Scientist: The target is a DUF1499 domain-containing protein from Sporolactobacillaceae.

Its sequence is: MSRNSGIQGVIDGKLAACPRTPNCVSSTHTDLNRYMAPIEYDGFTLEEAKKILVEVLGTLPKIEIKKNDGQYIYAEAKTFVFEFFNDVEFYFDEEEKVIHFRSASRLGFADLGTNKRRIQSVVARFYNRIDELKRKN

The starting nanobody is: EVQLVESGGGLVQPGRSLTLSCAASGFTISRKTMGWYRQAPGKQRELVAAISRRHTAYADSVKGRFTISRDNAKNSIYLQMNSLRPEDTALYYCARIVGTGRSQEVDVWGQGTQVTVSS

Colleague: All the structures and binding outcomes here are computed predictions, not laboratory measurements.

Scientist: Numbering sequentially along each chain, what does Arg53Thr do in the binder's CDR2?

Colleague: Predicted affinity rises sharply, and this variant becomes the parent for further substitutions. Arg53 lies against the target's Glu95 and Glu96, forming a salt bridge with Glu95. Threonine keeps only the Glu96 contact. Meanwhile, binder Gln104 trades its packing against target Ala37 for a hydrogen bond to the Tyr35 backbone. A compact side chain may fit here well enough to outweigh the lost salt bridge.

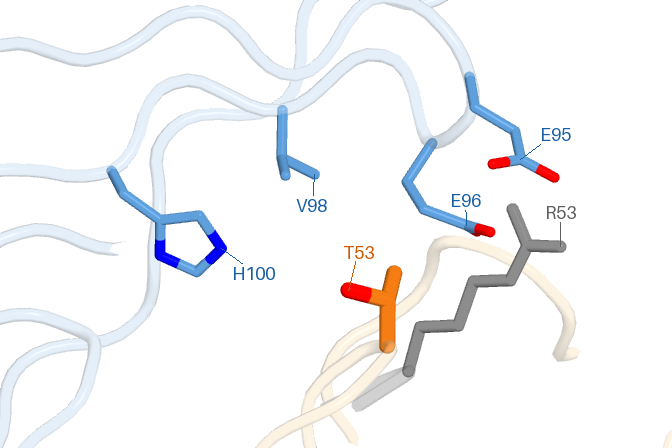
Arg53Thr is shown with the old side chain in gray, the new one in orange, and target Glu95, Glu96, Val98 and His100 in blue. Each close-up shows one of several predicted models, with close polar atoms joined by dashes; the text goes by what most predictions agree on, which may be fewer bonds.

Scientist: What about Ser52Asp/Gly101Met, in CDR2 and CDR3?

Colleague: That is a predicted loss, so the parent stays. Aspartate keeps serine's contact with target Pro38 and adds a hydrogen bond to Tyr35, while binder His55 settles against target His100. Gly101 only grazes target Gln120, and methionine does little more at Ala124 and Tyr127. These contacts don't explain the loss, and neither substitution can be singled out.

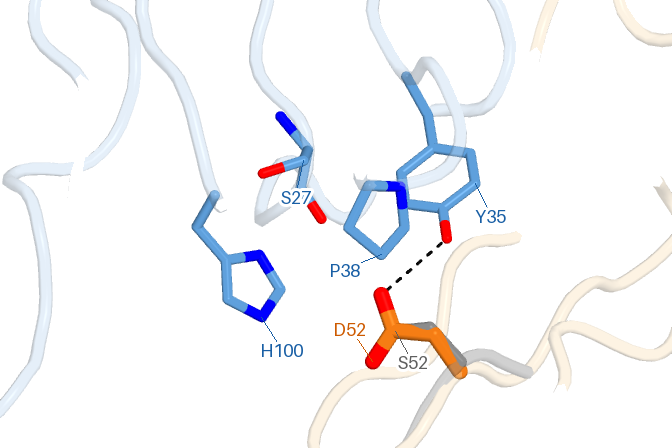
Ser52Asp is shown with target Ser27, Tyr35, Pro38 and His100.

Scientist: How does Ala57Tyr/Ala59Arg fare in CDR2?

Colleague: It is expected to hurt badly and is dropped. In the parent, Ala57 nestles among target Thr30, Leu32 and Tyr35, while Ala59 just brushes Leu32. The variant cannot be placed reliably on the target, so its contacts are unknown. Tyrosine may overfill the space around position 57, though the arginine could also contribute.

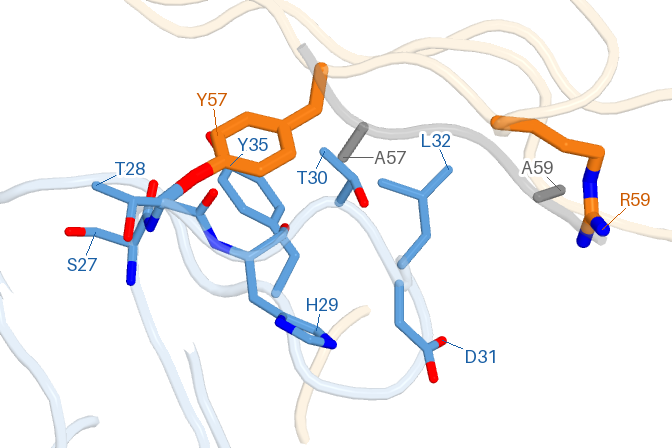
Ala57Tyr/Ala59Arg is shown with the target stretch from Ser27 to Leu32, and Tyr35.

Scientist: And Gln104Tyr, in CDR3?

Colleague: Predicted affinity falls steeply, so glutamine stays. It rests against target Met36 and hydrogen-bonds to the Tyr35 backbone. Tyrosine contacts Met36 and Ala37 and bonds to the Ala37 backbone instead. That exchange hardly accounts for so large a loss, but a rigid ring may suit this target loop less well than a flexible amide side chain.

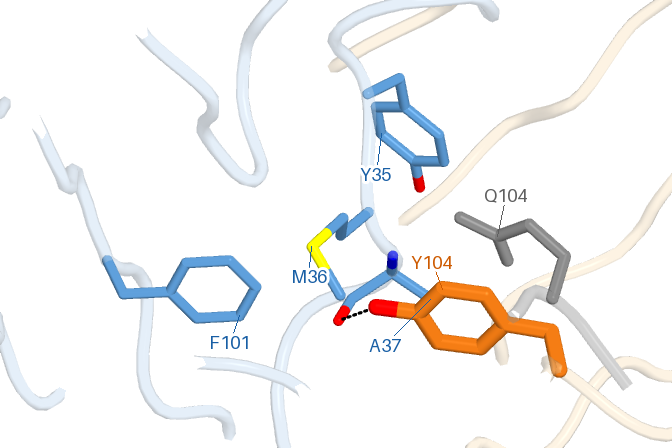
Gln104Tyr is shown with target Tyr35, Met36, Ala37 and Phe101.

Scientist: What happens with Arg54Trp/Gly101Ser?

Colleague: There is a large predicted loss, and neither substitution is kept. Arg54, in CDR2, forms salt bridges with target Asp93 and Glu96, whereas tryptophan only skims those residues and Lys14. Ser101 stays peripheral, near target Ala124, Tyr127 and Asn128, and binder Gln104 loses its bond to the target's Tyr35 backbone. Replacing a positive charge with a bulky ring beside acidic residues is a plausible cause, though the pair doesn't isolate it.

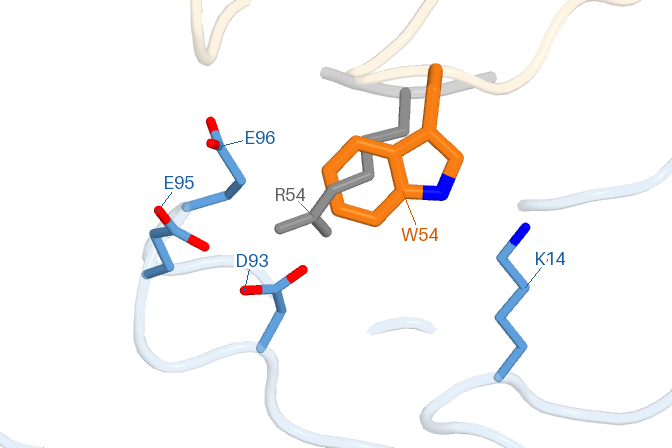
Arg54Trp is shown with target Lys14, Asp93, Glu95 and Glu96.

Scientist: What does Arg31Gly/Gly99Ala do, in CDR1 and CDR3?

Colleague: It is expected to help, and it becomes the parent. Arg31 forms a salt bridge with target Asp42, bonds to the Glu95 backbone and lies against Glu96 and Lys97. Glycine replaces all that with a hydrogen bond from its own backbone to Glu96. At binder position 99, the added methyl turns a glancing approach to target Ala37 into packing.

Other binder residues adjust too. Ser30 gains a hydrogen bond to target Glu96, Thr53 to His100, and Arg54 to the Asp12 backbone, although Arg54 loses its bridge to Asp93 and Gln104 its bond to the Tyr35 backbone. The loops may seat better overall, but either substitution could be responsible.

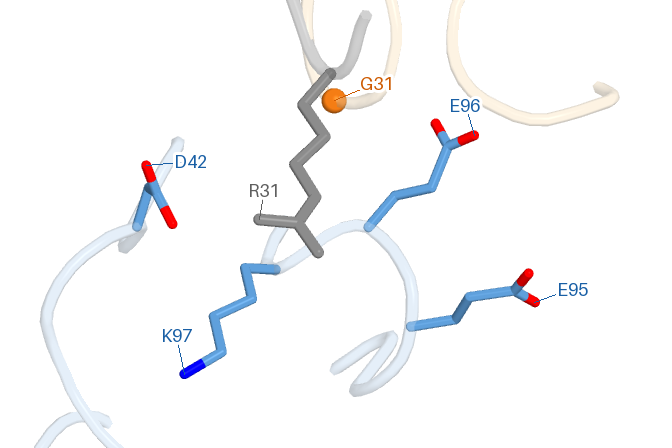
Arg31Gly is shown with target Asp42, Glu95, Glu96 and Lys97.

Scientist: How about Gly101Tyr?

Colleague: Predicted affinity is about the same, so the parent stands. Glycine hovers at the edge of the target helix bearing Gln120, Val123 and Ala124, and tyrosine reaches over to rest on Ala124. Binder Lys63, however, loses its bond to the target's Thr30 backbone, and Gln104 its packing against target Met36. These changes may offset each other.

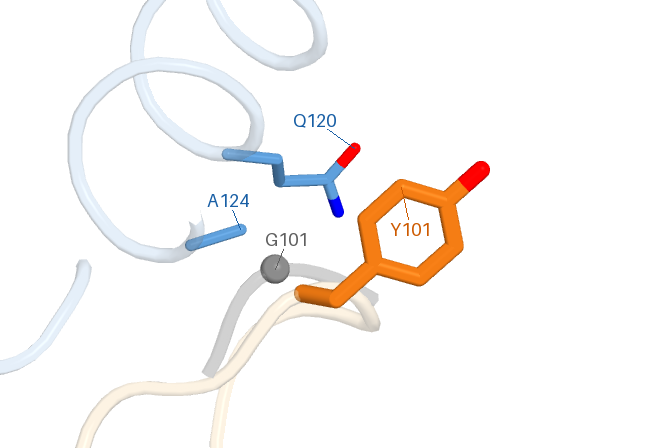
Gly101Tyr is shown with target Gln120 and Ala124.

Scientist: And Gly31Arg, restoring the arginine while keeping Ala99?

Colleague: Predicted affinity falls, so glycine stays. Arginine recovers its salt bridge with target Asp42 and its bond to the backbone of target Glu95. But the hydrogen bonds from binder Ser30, Thr53 and Arg54 to target Glu96, His100 and Asp12 disappear. This isolates a benefit from Gly31, probably because having no side chain lets its neighbors engage the target.

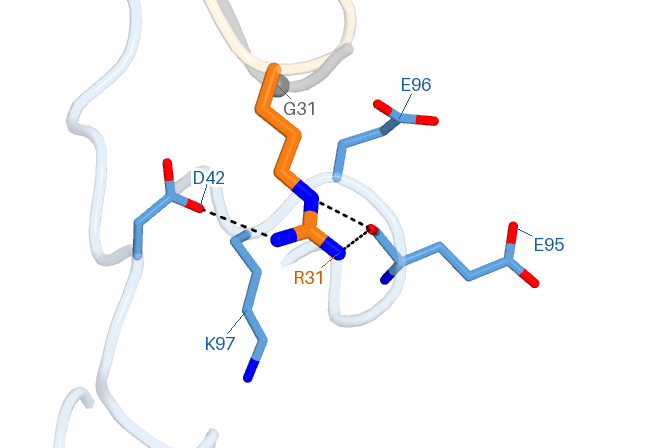
Gly31Arg is shown with target Asp42, Glu95, Glu96 and Lys97.

Scientist: What comes of Ala57Arg?

Colleague: A large predicted loss, and it is discarded. Alanine fits against target Thr30, Leu32 and Tyr35, while the arginine variant has no dependable modelled placement. Here position 57 alone is responsible, which supports the idea that there is little room beyond a methyl group.

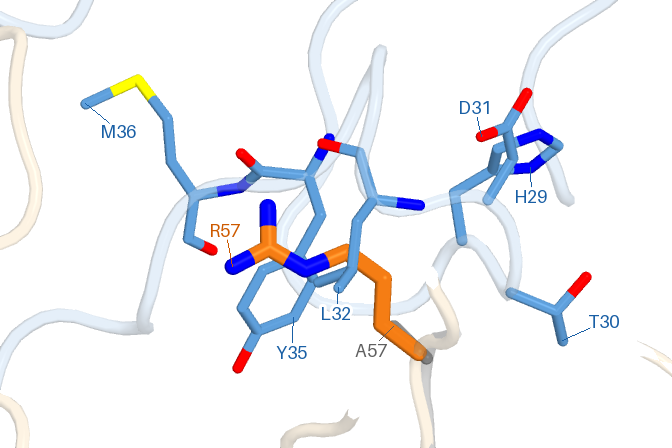
Ala57Arg is laid onto the parent's pose, with target His29 to Leu32, Tyr35 and Met36.

Scientist: What about Thr56Ala, next door?

Colleague: Predicted affinity holds steady, and the parent keeps threonine. Either residue makes only faint contact with target His29 and Thr30. Binder Ser52 gains a hydrogen bond to target Tyr35, while Lys63 loses its bond to the target's Thr30 backbone. The side chain at 56 seems to contribute little.

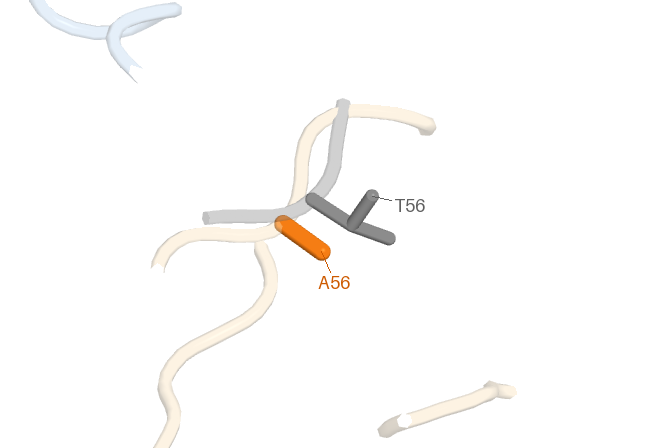
Thr56Ala is shown with no target residue close enough to draw.

Scientist: How does Arg54Lys/Gln104Glu compare?

Colleague: It is predicted to be roughly neutral and isn't carried forward. In this parent, Arg54 bonds to the backbone of target Asp12 and Gly13 and lies along Lys14, despite their like charges. Lysine retains only the packing. Glu104 preserves glutamine's bond to the target's Ala37 backbone and its Met36 contact, while leaning on Ala37 in place of Tyr35. Both replacements resemble the originals in shape, which may explain the tolerance, although opposing effects could be cancelling.

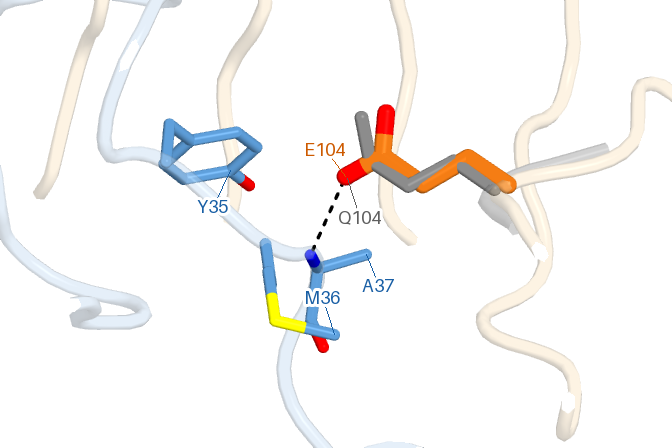
Gln104Glu is shown with target Tyr35, Met36 and Ala37.

Scientist: And Gly101Arg?

Colleague: Predicted affinity hardly moves, so glycine remains. Like tyrosine, arginine makes firmer contact with target Ala124. In the binder's framework, Lys63 exchanges its bond to the target's Thr30 backbone for one to that side chain, plus a salt bridge with Asp31. Extra contact with Ala124 appears to be worth little.

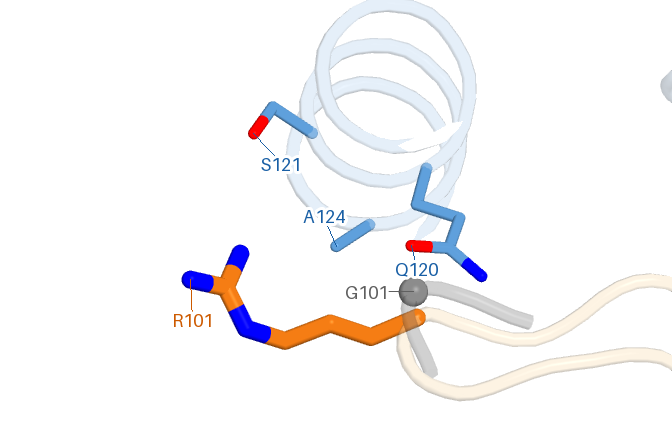
Gly101Arg is shown with target Gln120, Ser121 and Ala124.

Scientist: What does Ala59Val do?

Colleague: There is no appreciable predicted change, and the parent stays. Valine, like alanine, only brushes target Leu32, so its extra hydrophobic surface apparently goes unused.

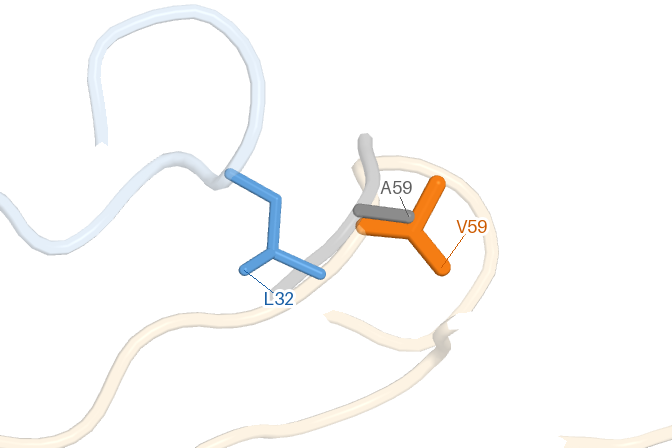
Ala59Val is shown with target Leu32.

Scientist: What about Tyr58Pro, also in CDR2?

Colleague: It is expected to hurt greatly and is rejected. The Tyr58 backbone hydrogen-bonds to the backbones of target Thr30 and Leu32, and proline keeps only the Leu32 bond. Proline has no amide hydrogen to donate and restricts the chain's shape, which probably disrupts this pairing. Binder Arg54 and Lys63 also lose bonds to the target backbone at Asp12 and Thr30, though Ser52 gains one to target Tyr35.

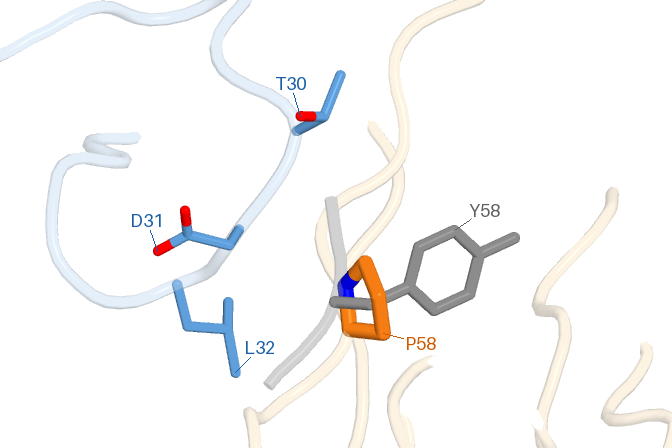
Tyr58Pro is shown with target Thr30, Asp31 and Leu32.

Scientist: How does Gln104Trp fare?

Colleague: Predicted affinity falls, so glutamine is retained. Tryptophan still lies against target Tyr35 and Met36 but lacks the hydrogen bond to the Ala37 backbone. Since tyrosine makes that bond and also fares poorly, aromatic bulk is the likelier shared problem.

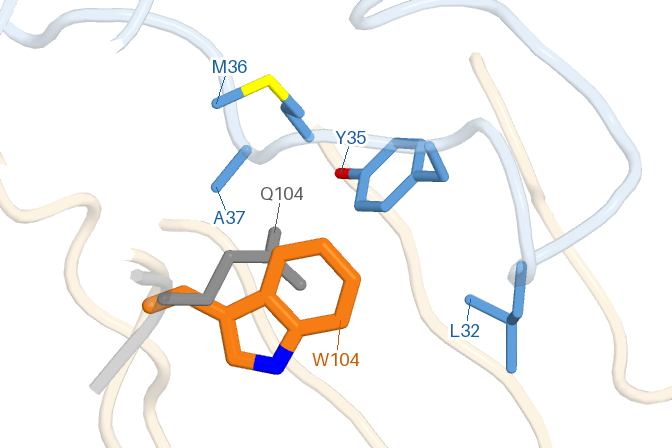
Gln104Trp is shown with target Leu32, Tyr35, Met36 and Ala37.

Scientist: And Ser103Gly, beside it in CDR3?

Colleague: That brings a predicted gain and becomes the parent. Serine scarcely reaches target Gln120, and glycine is similarly marginal at Met36 and Gln120. Elsewhere, binder Lys63 shifts its hydrogen bond from the backbone of target Thr30 to the side chain, packs there and forms a salt bridge with Asp31. Binder Gln104 loses its packing against target Met36. A similar Lys63 shift accompanies the neutral Gly101Arg, so the contacts don't fully explain the gain. Glycine may let CDR3 adopt a less strained shape.

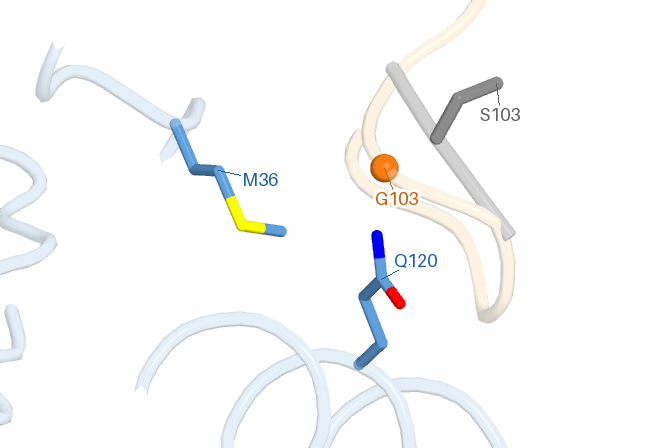
Ser103Gly is shown with target Met36 and Gln120.

Scientist: What happens with Ala57Lys?

Colleague: Predicted affinity falls sharply, and alanine stays. Its close fit against target Thr30, Leu32 and Tyr35 gives way to a complex too uncertain to interpret. As with arginine, a long, charged side chain probably cannot be accommodated.

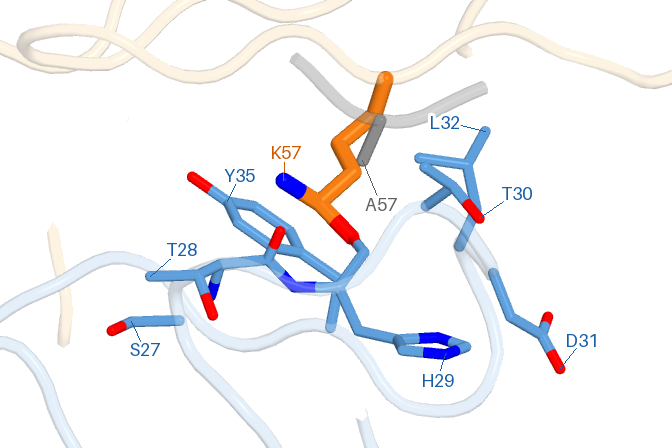
Ala57Lys is shown with the target stretch from Ser27 to Leu32, and Tyr35.

Scientist: Which variant is best overall?

Colleague: The one carrying Arg31Gly/Arg53Thr/Gly99Ala/Ser103Gly, with a large predicted gain over the start and a confidently modelled interface.

Its sequence is: EVQLVESGGGLVQPGRSLTLSCAASGFTISGKTMGWYRQAPGKQRELVAAISTRHTAYADSVKGRFTISRDNAKNSIYLQMNSLRPEDTALYYCARIVATGRGQEVDVWGQGTQVTVSS

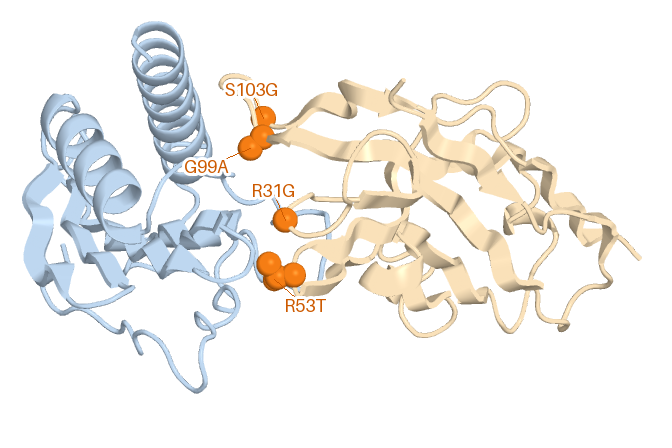
The final complex is shown with the target in pale blue, the binder in pale orange, and the side chains that differ from the start as orange spheres.

Scientist: So what does this target want from a binder?

Colleague: The predictions favor a close fit built on small residues and backbone hydrogen bonds. Against the target loop from Thr30 to Tyr35, that means alanine at binder position 57 and a backbone at 58 that can pair with the target's. Near target Glu96 and His100, they favor glycine at 31 and threonine at 53 over arginines, even at the cost of salt bridges. A long, positive side chain seems to suit 54, though that evidence comes only from paired substitutions.

In CDR3, they favor glycine at 103 and a slim polar residue such as glutamine at 104, reaching the target's Ala37 backbone. Binder Ala99 rests against target Ala37 and Val123, but its own contribution is never isolated. Binder positions 56, 59 and 101 tolerate the single substitutions tried, with no predicted benefit. The predictions argue most clearly against large side chains at 57, proline at 58 and aromatic rings at 104.